# Editing an antibody Fv against a DUF3892 protein

The starting design was an antibody Fv modelled against a DUF3892 domain-containing protein from Clostridiaceae.

Target: MSENSTRTIVGVIKDSNDEIEAYKLDSGEILEKEQAISLAKEGEISGVQVSTSRKGEKYLRSYPDGTKKNNLDNLPEIE

Starting design: VH: EVQLVESGGGLVQPGGSLRLSCAASGFTFSKYTIHWVRQAPGKGLEWVAAINLKKGTTYYADSVKGRFTISADTSKNTAYLQMNSLRAEDTAVYYCSRRFRIRSLDVWGQGTLVTVSS VL: DIQMTQSPSSLSASVGDRVTITCRASQDIYNLLAWYQQKPGKAPKLLIYSASTLHSGVPSRFSGSRSGTDFTLTISSLQPEDFATYYCQQGLTRLYTFGQGTKVEIK

The predicted pose of the binder on its target:
Amino acid sequence: MSENSTRTIVGVIKDSNDEIEAYKLDSGEILEKEQAISLAKEGEISGVQVSTSRKGEKYLRSYPDGTKKNNLDNLPEIE
Amino acid sequence: EVQLVESGGGLVQPGGSLRLSCAASGFTFSKYTIHWVRQAPGKGLEWVAAINLKKGTTYYADSVKGRFTISADTSKNTAYLQMNSLRAEDTAVYYCSRRFRIRSLDVWGQGTLVTVSS
Amino acid sequence: DIQMTQSPSSLSASVGDRVTITCRASQDIYNLLAWYQQKPGKAPKLLIYSASTLHSGVPSRFSGSRSGTDFTLTISSLQPEDFATYYCQQGLTRLYTFGQGTKVEIK
Repeated sequence: MSENSTRTIVGVIKDSNDEIEAYKLDSGEILEKEQAISLAKEGEISGVQVSTSRKGEKYLRSYPDGTKKNNLDNLPEIE
Repeated sequence: EVQLVESGGGLVQPGGSLRLSCAASGFTFSKYTIHWVRQAPGKGLEWVAAINLKKGTTYYADSVKGRFTISADTSKNTAYLQMNSLRAEDTAVYYCSRRFRIRSLDVWGQGTLVTVSS
Repeated sequence: DIQMTQSPSSLSASVGDRVTITCRASQDIYNLLAWYQQKPGKAPKLLIYSASTLHSGVPSRFSGSRSGTDFTLTISSLQPEDFATYYCQQGLTRLYTFGQGTKVEIK
């Protein structure tokens, strides 16, 4: 079994509307949403996929895990 | 044009009270967090308080907690800072500012001077 | 409480010089740091957020970087309009903290 060296999202920063504006990686790095999308497109972030909204905006969502909701919203917010 | 305009500063005696206003225009006020930051004469910037206008959540610096109350009236696009039990060390120019990306502050008003003096 | 220590407190430099201002956090704040410029009698102006991201309309001679808990604001070629006081601000918590400021004077 080989260990995946890709990064994992472990936290979020939310804007004033409670929407995610940045992600904290397990490395401690804080990425703006656009930076996180770029890394996810390159396969550098495990457990997520890049999706496109009806408005054409790129965003991150977790892989399906048996729930109907995007589990990224449940990550701890940086205090 | 995005603007914040402070008003209500003035001269007040120690132990007195003042209410500052921060009038917003040019953006959807109720979707933002408003901050108060002060600067004593000849000194640096000191963060004072914030209100998330959508959630109503408030935050205060320890130096003002229990004495200052931040609030807002979204129908008037105005935030307020009620300052009670004022002390000489509260003398400062008070700025209101708007939260921007990644907990930064992009829009600032011109400031209003509060002088607390015997 | 998170303390932000700036150095130097003041400096003098000539037009065209490379100027470097340092801000040290008392604990890890990741890249949650902003830089502001303030001219006398004026409100602060956002220069950089997220440690290194240049705010819209800010000249490209300004840049920011991070090494651990040490953050640097650099002006690559100082201009007459850059004399001001510069502040760093941590955003790790919702209780923001500013550095004490660095005054840049033009010789």

All structures and outcomes here were computed rather than measured, and each change in binding is a computational prediction for that variant's interface. Numbering is sequential along each chain, and binder residues are marked VH or VL.

The Fv lay across a largely acidic surface. VH K31, T33, N52, K54 and K55 surrounded the target's S16–D18 loop. In CDR-H3, VH R99 and I102 engaged target E21, while VH R103 and VL R94 held the target's C-terminal tail. In CDR-L1, VL Y30, N31 and L32 gathered around target I30. Each candidate was compared with the baseline, the best design up to that point.

## 1. VH Y32F/I102D and VL L92S

VH Y32F/I102D with VL L92S was strongly disfavored by the calculation, and the Fv could not be placed reliably. VH I102 had rested against target E21 and E32, whereas VH Y32 and VL L92 had only grazed the target. An aspartate beside two glutamates would invite repulsion, although the three edits were not separated here.

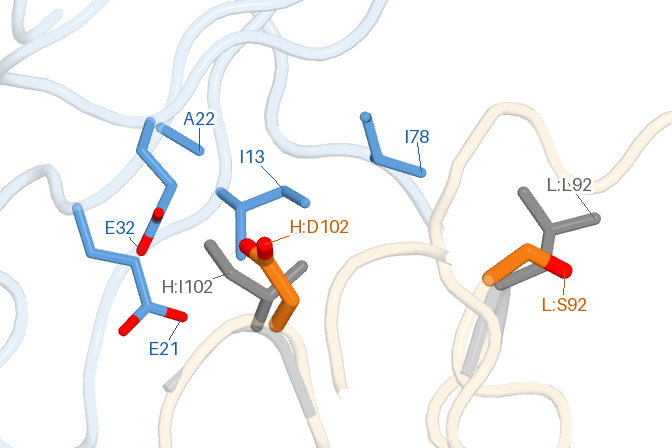
VH I102D and VL L92S are overlaid on the earlier pose near target E21, E32 and I78, with old side chains gray, new ones orange and target residues blue. Here and below, any dashes link polar atoms that lie close in one sampled model; the text goes by what most predictions agree on, which may be fewer bonds.

## 2. VH R103Y

VH R103Y, in CDR-H3, was predicted to destabilize the complex. The arginine had hydrogen-bonded to the backbone of target I78, and with tyrosine no dependable binding mode emerged. A long, positive donor probably suited this target residue, which is flanked by E77 and E79.

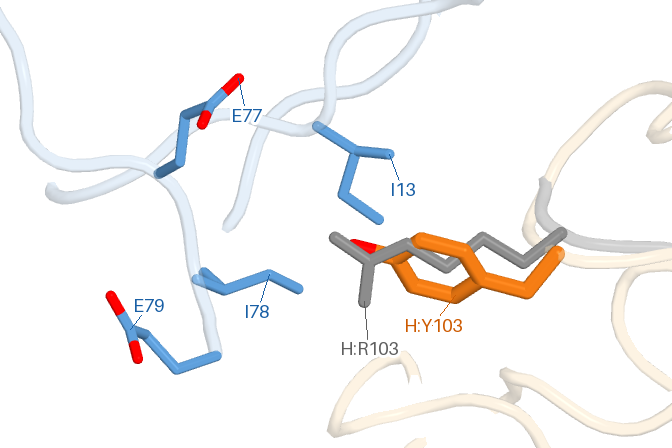
VH R103Y is shown with target I13 and E77–E79.

## 3. VH R99A

The calculation disfavored VH R99A. This CDR-H3 arginine had formed a salt bridge with target E21 and a hydrogen bond to the target's K14 backbone. Alanine can supply neither, which likely explains why the Fv's position became uncertain.

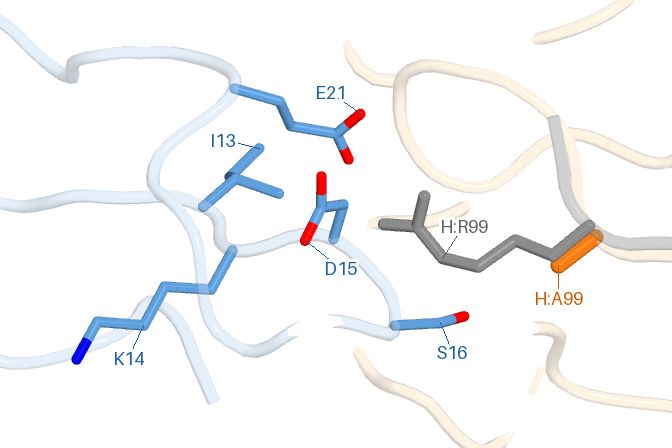
VH R99A is shown with target I13–S16 and E21.

## 4. VH R101Y

VH R101Y was predicted to destabilize the complex greatly, leaving no trustworthy arrangement. The arginine, also in CDR-H3, had only brushed target E21 and E32, so direct contacts did not explain the loss. Its charge may have attracted those glutamates from a distance.

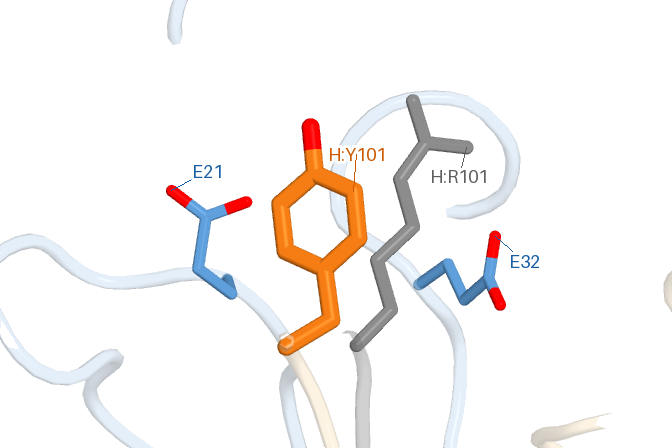
VH R101Y is shown beside target E21 and E32.

## 5. VH Y32F

On its own, VH Y32F left predicted stability essentially unchanged. Both rings made only marginal contact with target S16, so the hydroxyl on this CDR-H1 residue seemed dispensable. The loss in candidate 1 therefore probably involved the other edits.

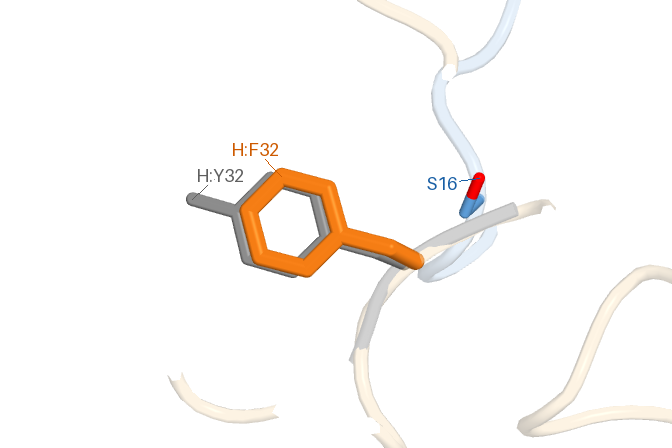
VH Y32F is shown next to target S16.

## 6. VH R103I

VH R103I was heavily disfavored by the calculation. A hydrocarbon side chain could not reproduce arginine's hydrogen bond to the target's I78 backbone, and the complex was left poorly defined. Like tyrosine, isoleucine also removed a positive charge near the acidic tail.

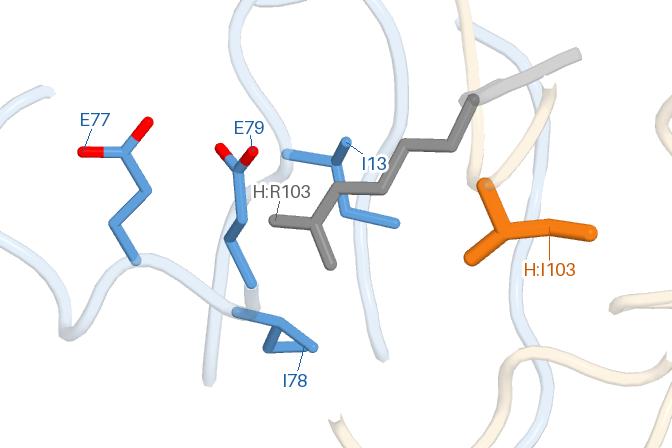
VH R103I is shown with target I13 and E77–E79.

## 7. VH N52S/R103T and VL L92F

A large destabilization was predicted for VH N52S/R103T with VL L92F, and no credible placement was found. VH N52, in CDR-H2, had hydrogen-bonded to the target's S16 backbone, while VL L92, in CDR-L3, had skimmed target I78 and E79. Losing VH R103 again was a plausible cause, but the combination did not isolate it.

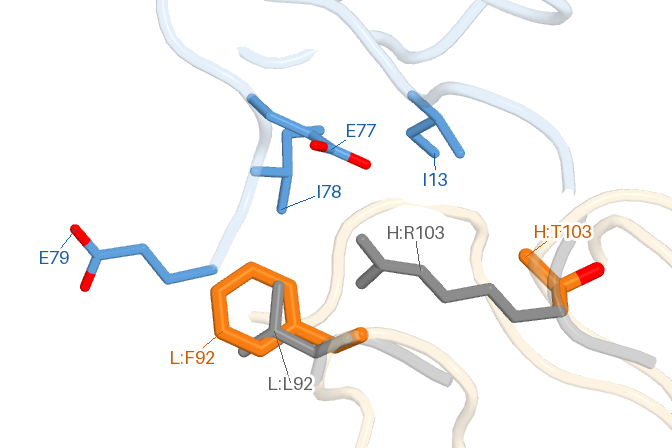
VH R103T and VL L92F are overlaid on the earlier pose near target I13 and E77–E79.

## 8. VH R101H

VH R101H was predicted to destabilize the complex, and the Fv's orientation was again unresolved. Histidine, like tyrosine, put a mostly neutral ring where arginine had approached target E21 and E32. Both results were consistent with a need for positive charge there.

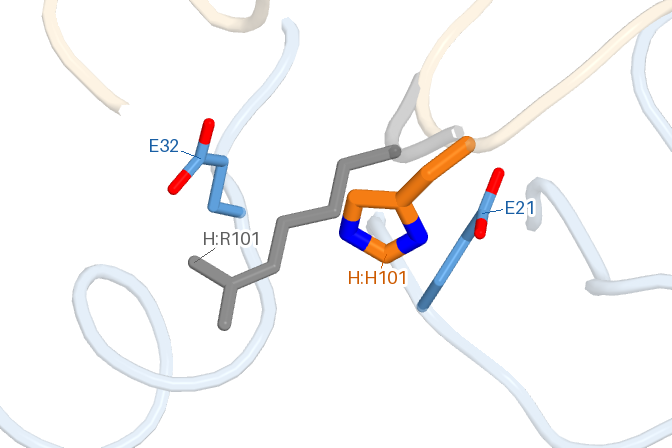
VH R101H is shown beside target E21 and E32.

## 9. VL N31I

VL N31I was favored by the calculation and became the baseline. The asparagine had contacted target I30 and hydrogen-bonded to its backbone. Isoleucine gave up that bond but lay along target I30, L31 and E32, and this broader packing presumably outweighed the loss. VL Y30 also gained a hydrogen bond to the target's G28 backbone, while VH I102 lost contact with target E32.

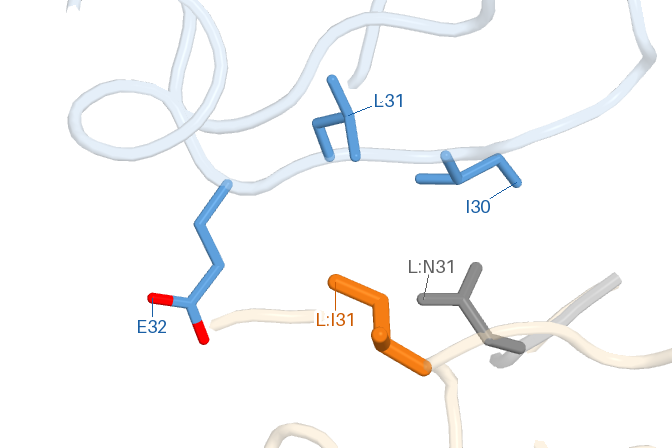
VL N31I is shown against target I30, L31 and E32.

## 10. VH R99H

The calculation strongly disfavored VH R99H, giving no convincing binding geometry. Shorter and largely uncharged, histidine was probably unable to link target E21 and the K14 backbone as arginine had.

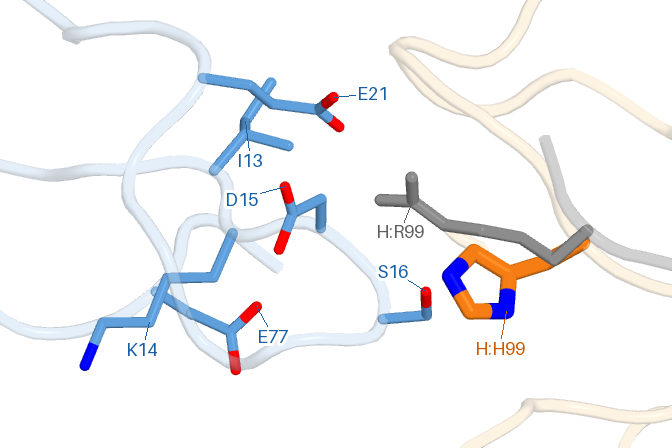
VH R99H is shown with target I13–S16, E21 and E77.

## 11. VH Y32H

VH Y32H was predicted to be roughly neutral and was not kept. The tyrosine had by now settled against target S16, which histidine only grazed. VH T33 and K54 gained hydrogen bonds to target S16 and N17, apparently offsetting losses elsewhere, including a salt bridge from VH K55 to target E77.

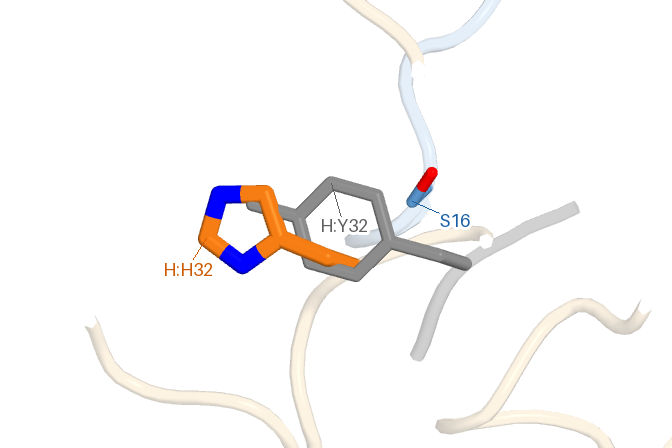
VH Y32H is shown next to target S16.

## 12. VL Y30P

VL Y30P was predicted to stabilize the complex and joined VL N31I in the baseline. The tyrosine had packed along target G28–I30 and hydrogen-bonded to the G28 backbone. Proline retained only the packing against E29 and I30, so the contacts did not account for the gain. It may have stiffened CDR-L1 in a suitable shape.

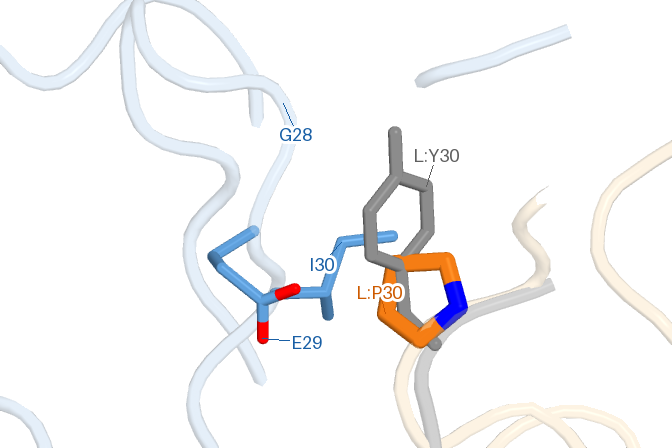
VL Y30P is shown against target G28, E29 and I30.

## 13. VH K55R and VL I31F/R94P

VH K55R with VL I31F/R94P was disfavored by the calculation. VL F31 extended packing from target I30 to A22, L31 and E32. However, VL P94 merely rested on target E79, where arginine had made a salt bridge with E77 and hydrogen bonds to the I78 and E79 backbone. VH R55 lost lysine's salt bridge to target E77 and approached the positive K14. Although VH R99 picked up E77, the loss of modelled contacts with the tail was a likely cause, with no single edit isolated.

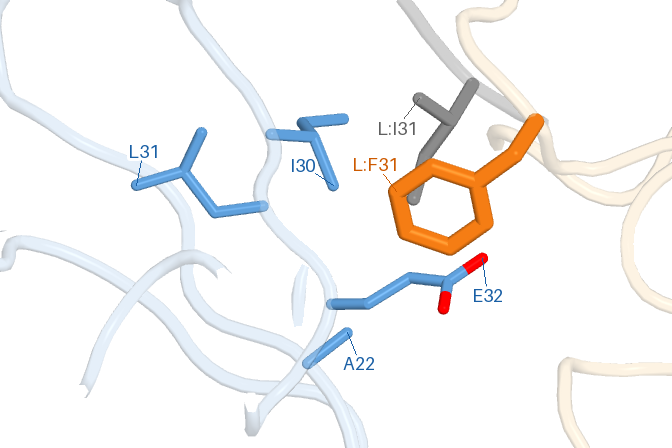
VL I31F is shown against target A22 and I30–E32.

## 14. VH I102L and VL I31K/S50P

Together, VH I102L and VL I31K/S50P were predicted to destabilize the complex. VH L102 kept the backbone hydrogen bond to target E21 and added packing against I13 and E32. VL K31 traded packing on target I30 for a salt bridge with E32, while VL P50, in CDR-L2, lost serine's hydrogen bond to that glutamate. VH K55 also released target E77. The new contacts apparently failed to repay these losses, though the responsible edit remained unclear.

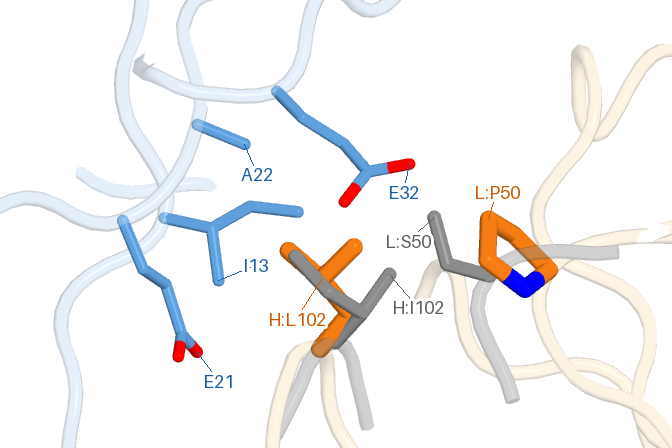
VH I102L and VL S50P are shown with target I13, E21, A22 and E32.

## 15. VH L53V/K55R/R101K

The calculation favored VH L53V/K55R/R101K, and all three edits were kept. VH R55 formed salt bridges with both target D18 and E77, where lysine had reached only E77, although the arginine again lay near target K14. VH K101 preserved the positive charge and slight contact with target E21, and neither residue at VH 53 touched the target consistently. VH T33 also regained hydrogen bonds to target S16. The added salt bridge may have helped, but no edit could be credited alone.

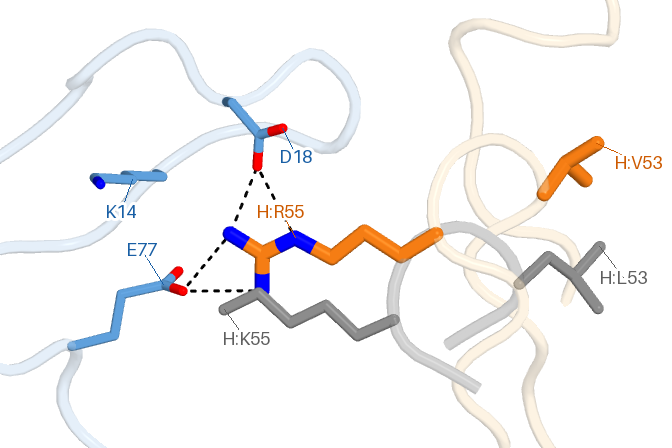
VH K55R and L53V are shown with target K14, D18 and E77.

## The resulting design

Candidate 15 was the best overall, carrying VH L53V/K55R/R101K and VL Y30P/N31I. It was predicted to form a much more stable complex than the starting design, with moderate confidence in its interface.

Final design: VH: EVQLVESGGGLVQPGGSLRLSCAASGFTFSKYTIHWVRQAPGKGLEWVAAINVKRGTTYYADSVKGRFTISADTSKNTAYLQMNSLRAEDTAVYYCSRRFKIRSLDVWGQGTLVTVSS VL: DIQMTQSPSSLSASVGDRVTITCRASQDIPILLAWYQQKPGKAPKLLIYSASTLHSGVPSRFSGSRSGTDFTLTISSLQPEDFATYYCQQGLTRLYTFGQGTKVEIK

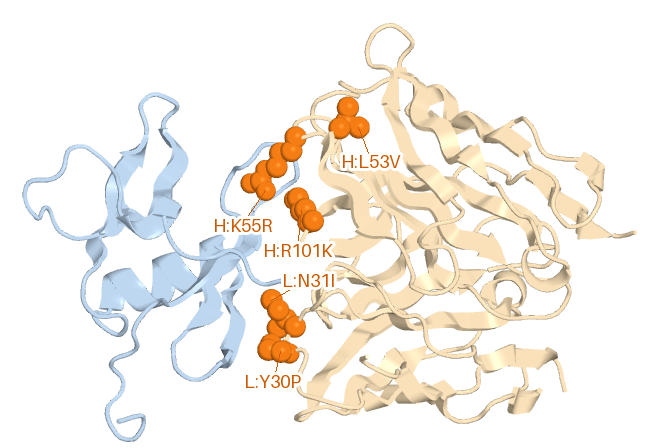
The whole final complex is shown with the target pale blue, the binder pale orange and the side chains that differ from the start as orange spheres.

## What the predictions favored

The predictions favored long, positive side chains facing the target's acidic residues. Arginine suited VH 99, at target E21 and the K14 backbone, and VH 103, at the I78 backbone. VH 101 appeared to need arginine or lysine despite making little contact. In the final model, VH K54 and R55 paired with target D18, VH R55 and VL R94 with E77, and VL R94 also with E79.

Around target I30, compact nonpolar residues were favored: proline at VL 30 and isoleucine at VL 31, beside the original VL L32. VH I102 supplied packing against target E21 and E32, while the small hydroxyl side chains of VH T33 and VL S50 hydrogen-bonded to target S16 and E32, respectively. VH 32 tolerated all three rings examined.

The clearest thing to avoid was an uncharged residue at VH 99, 101 or 103. On weaker evidence from combined edits, the predictions also argued against aspartate at VH 102, lysine or phenylalanine at VL 31, and proline at VL 50 or 94.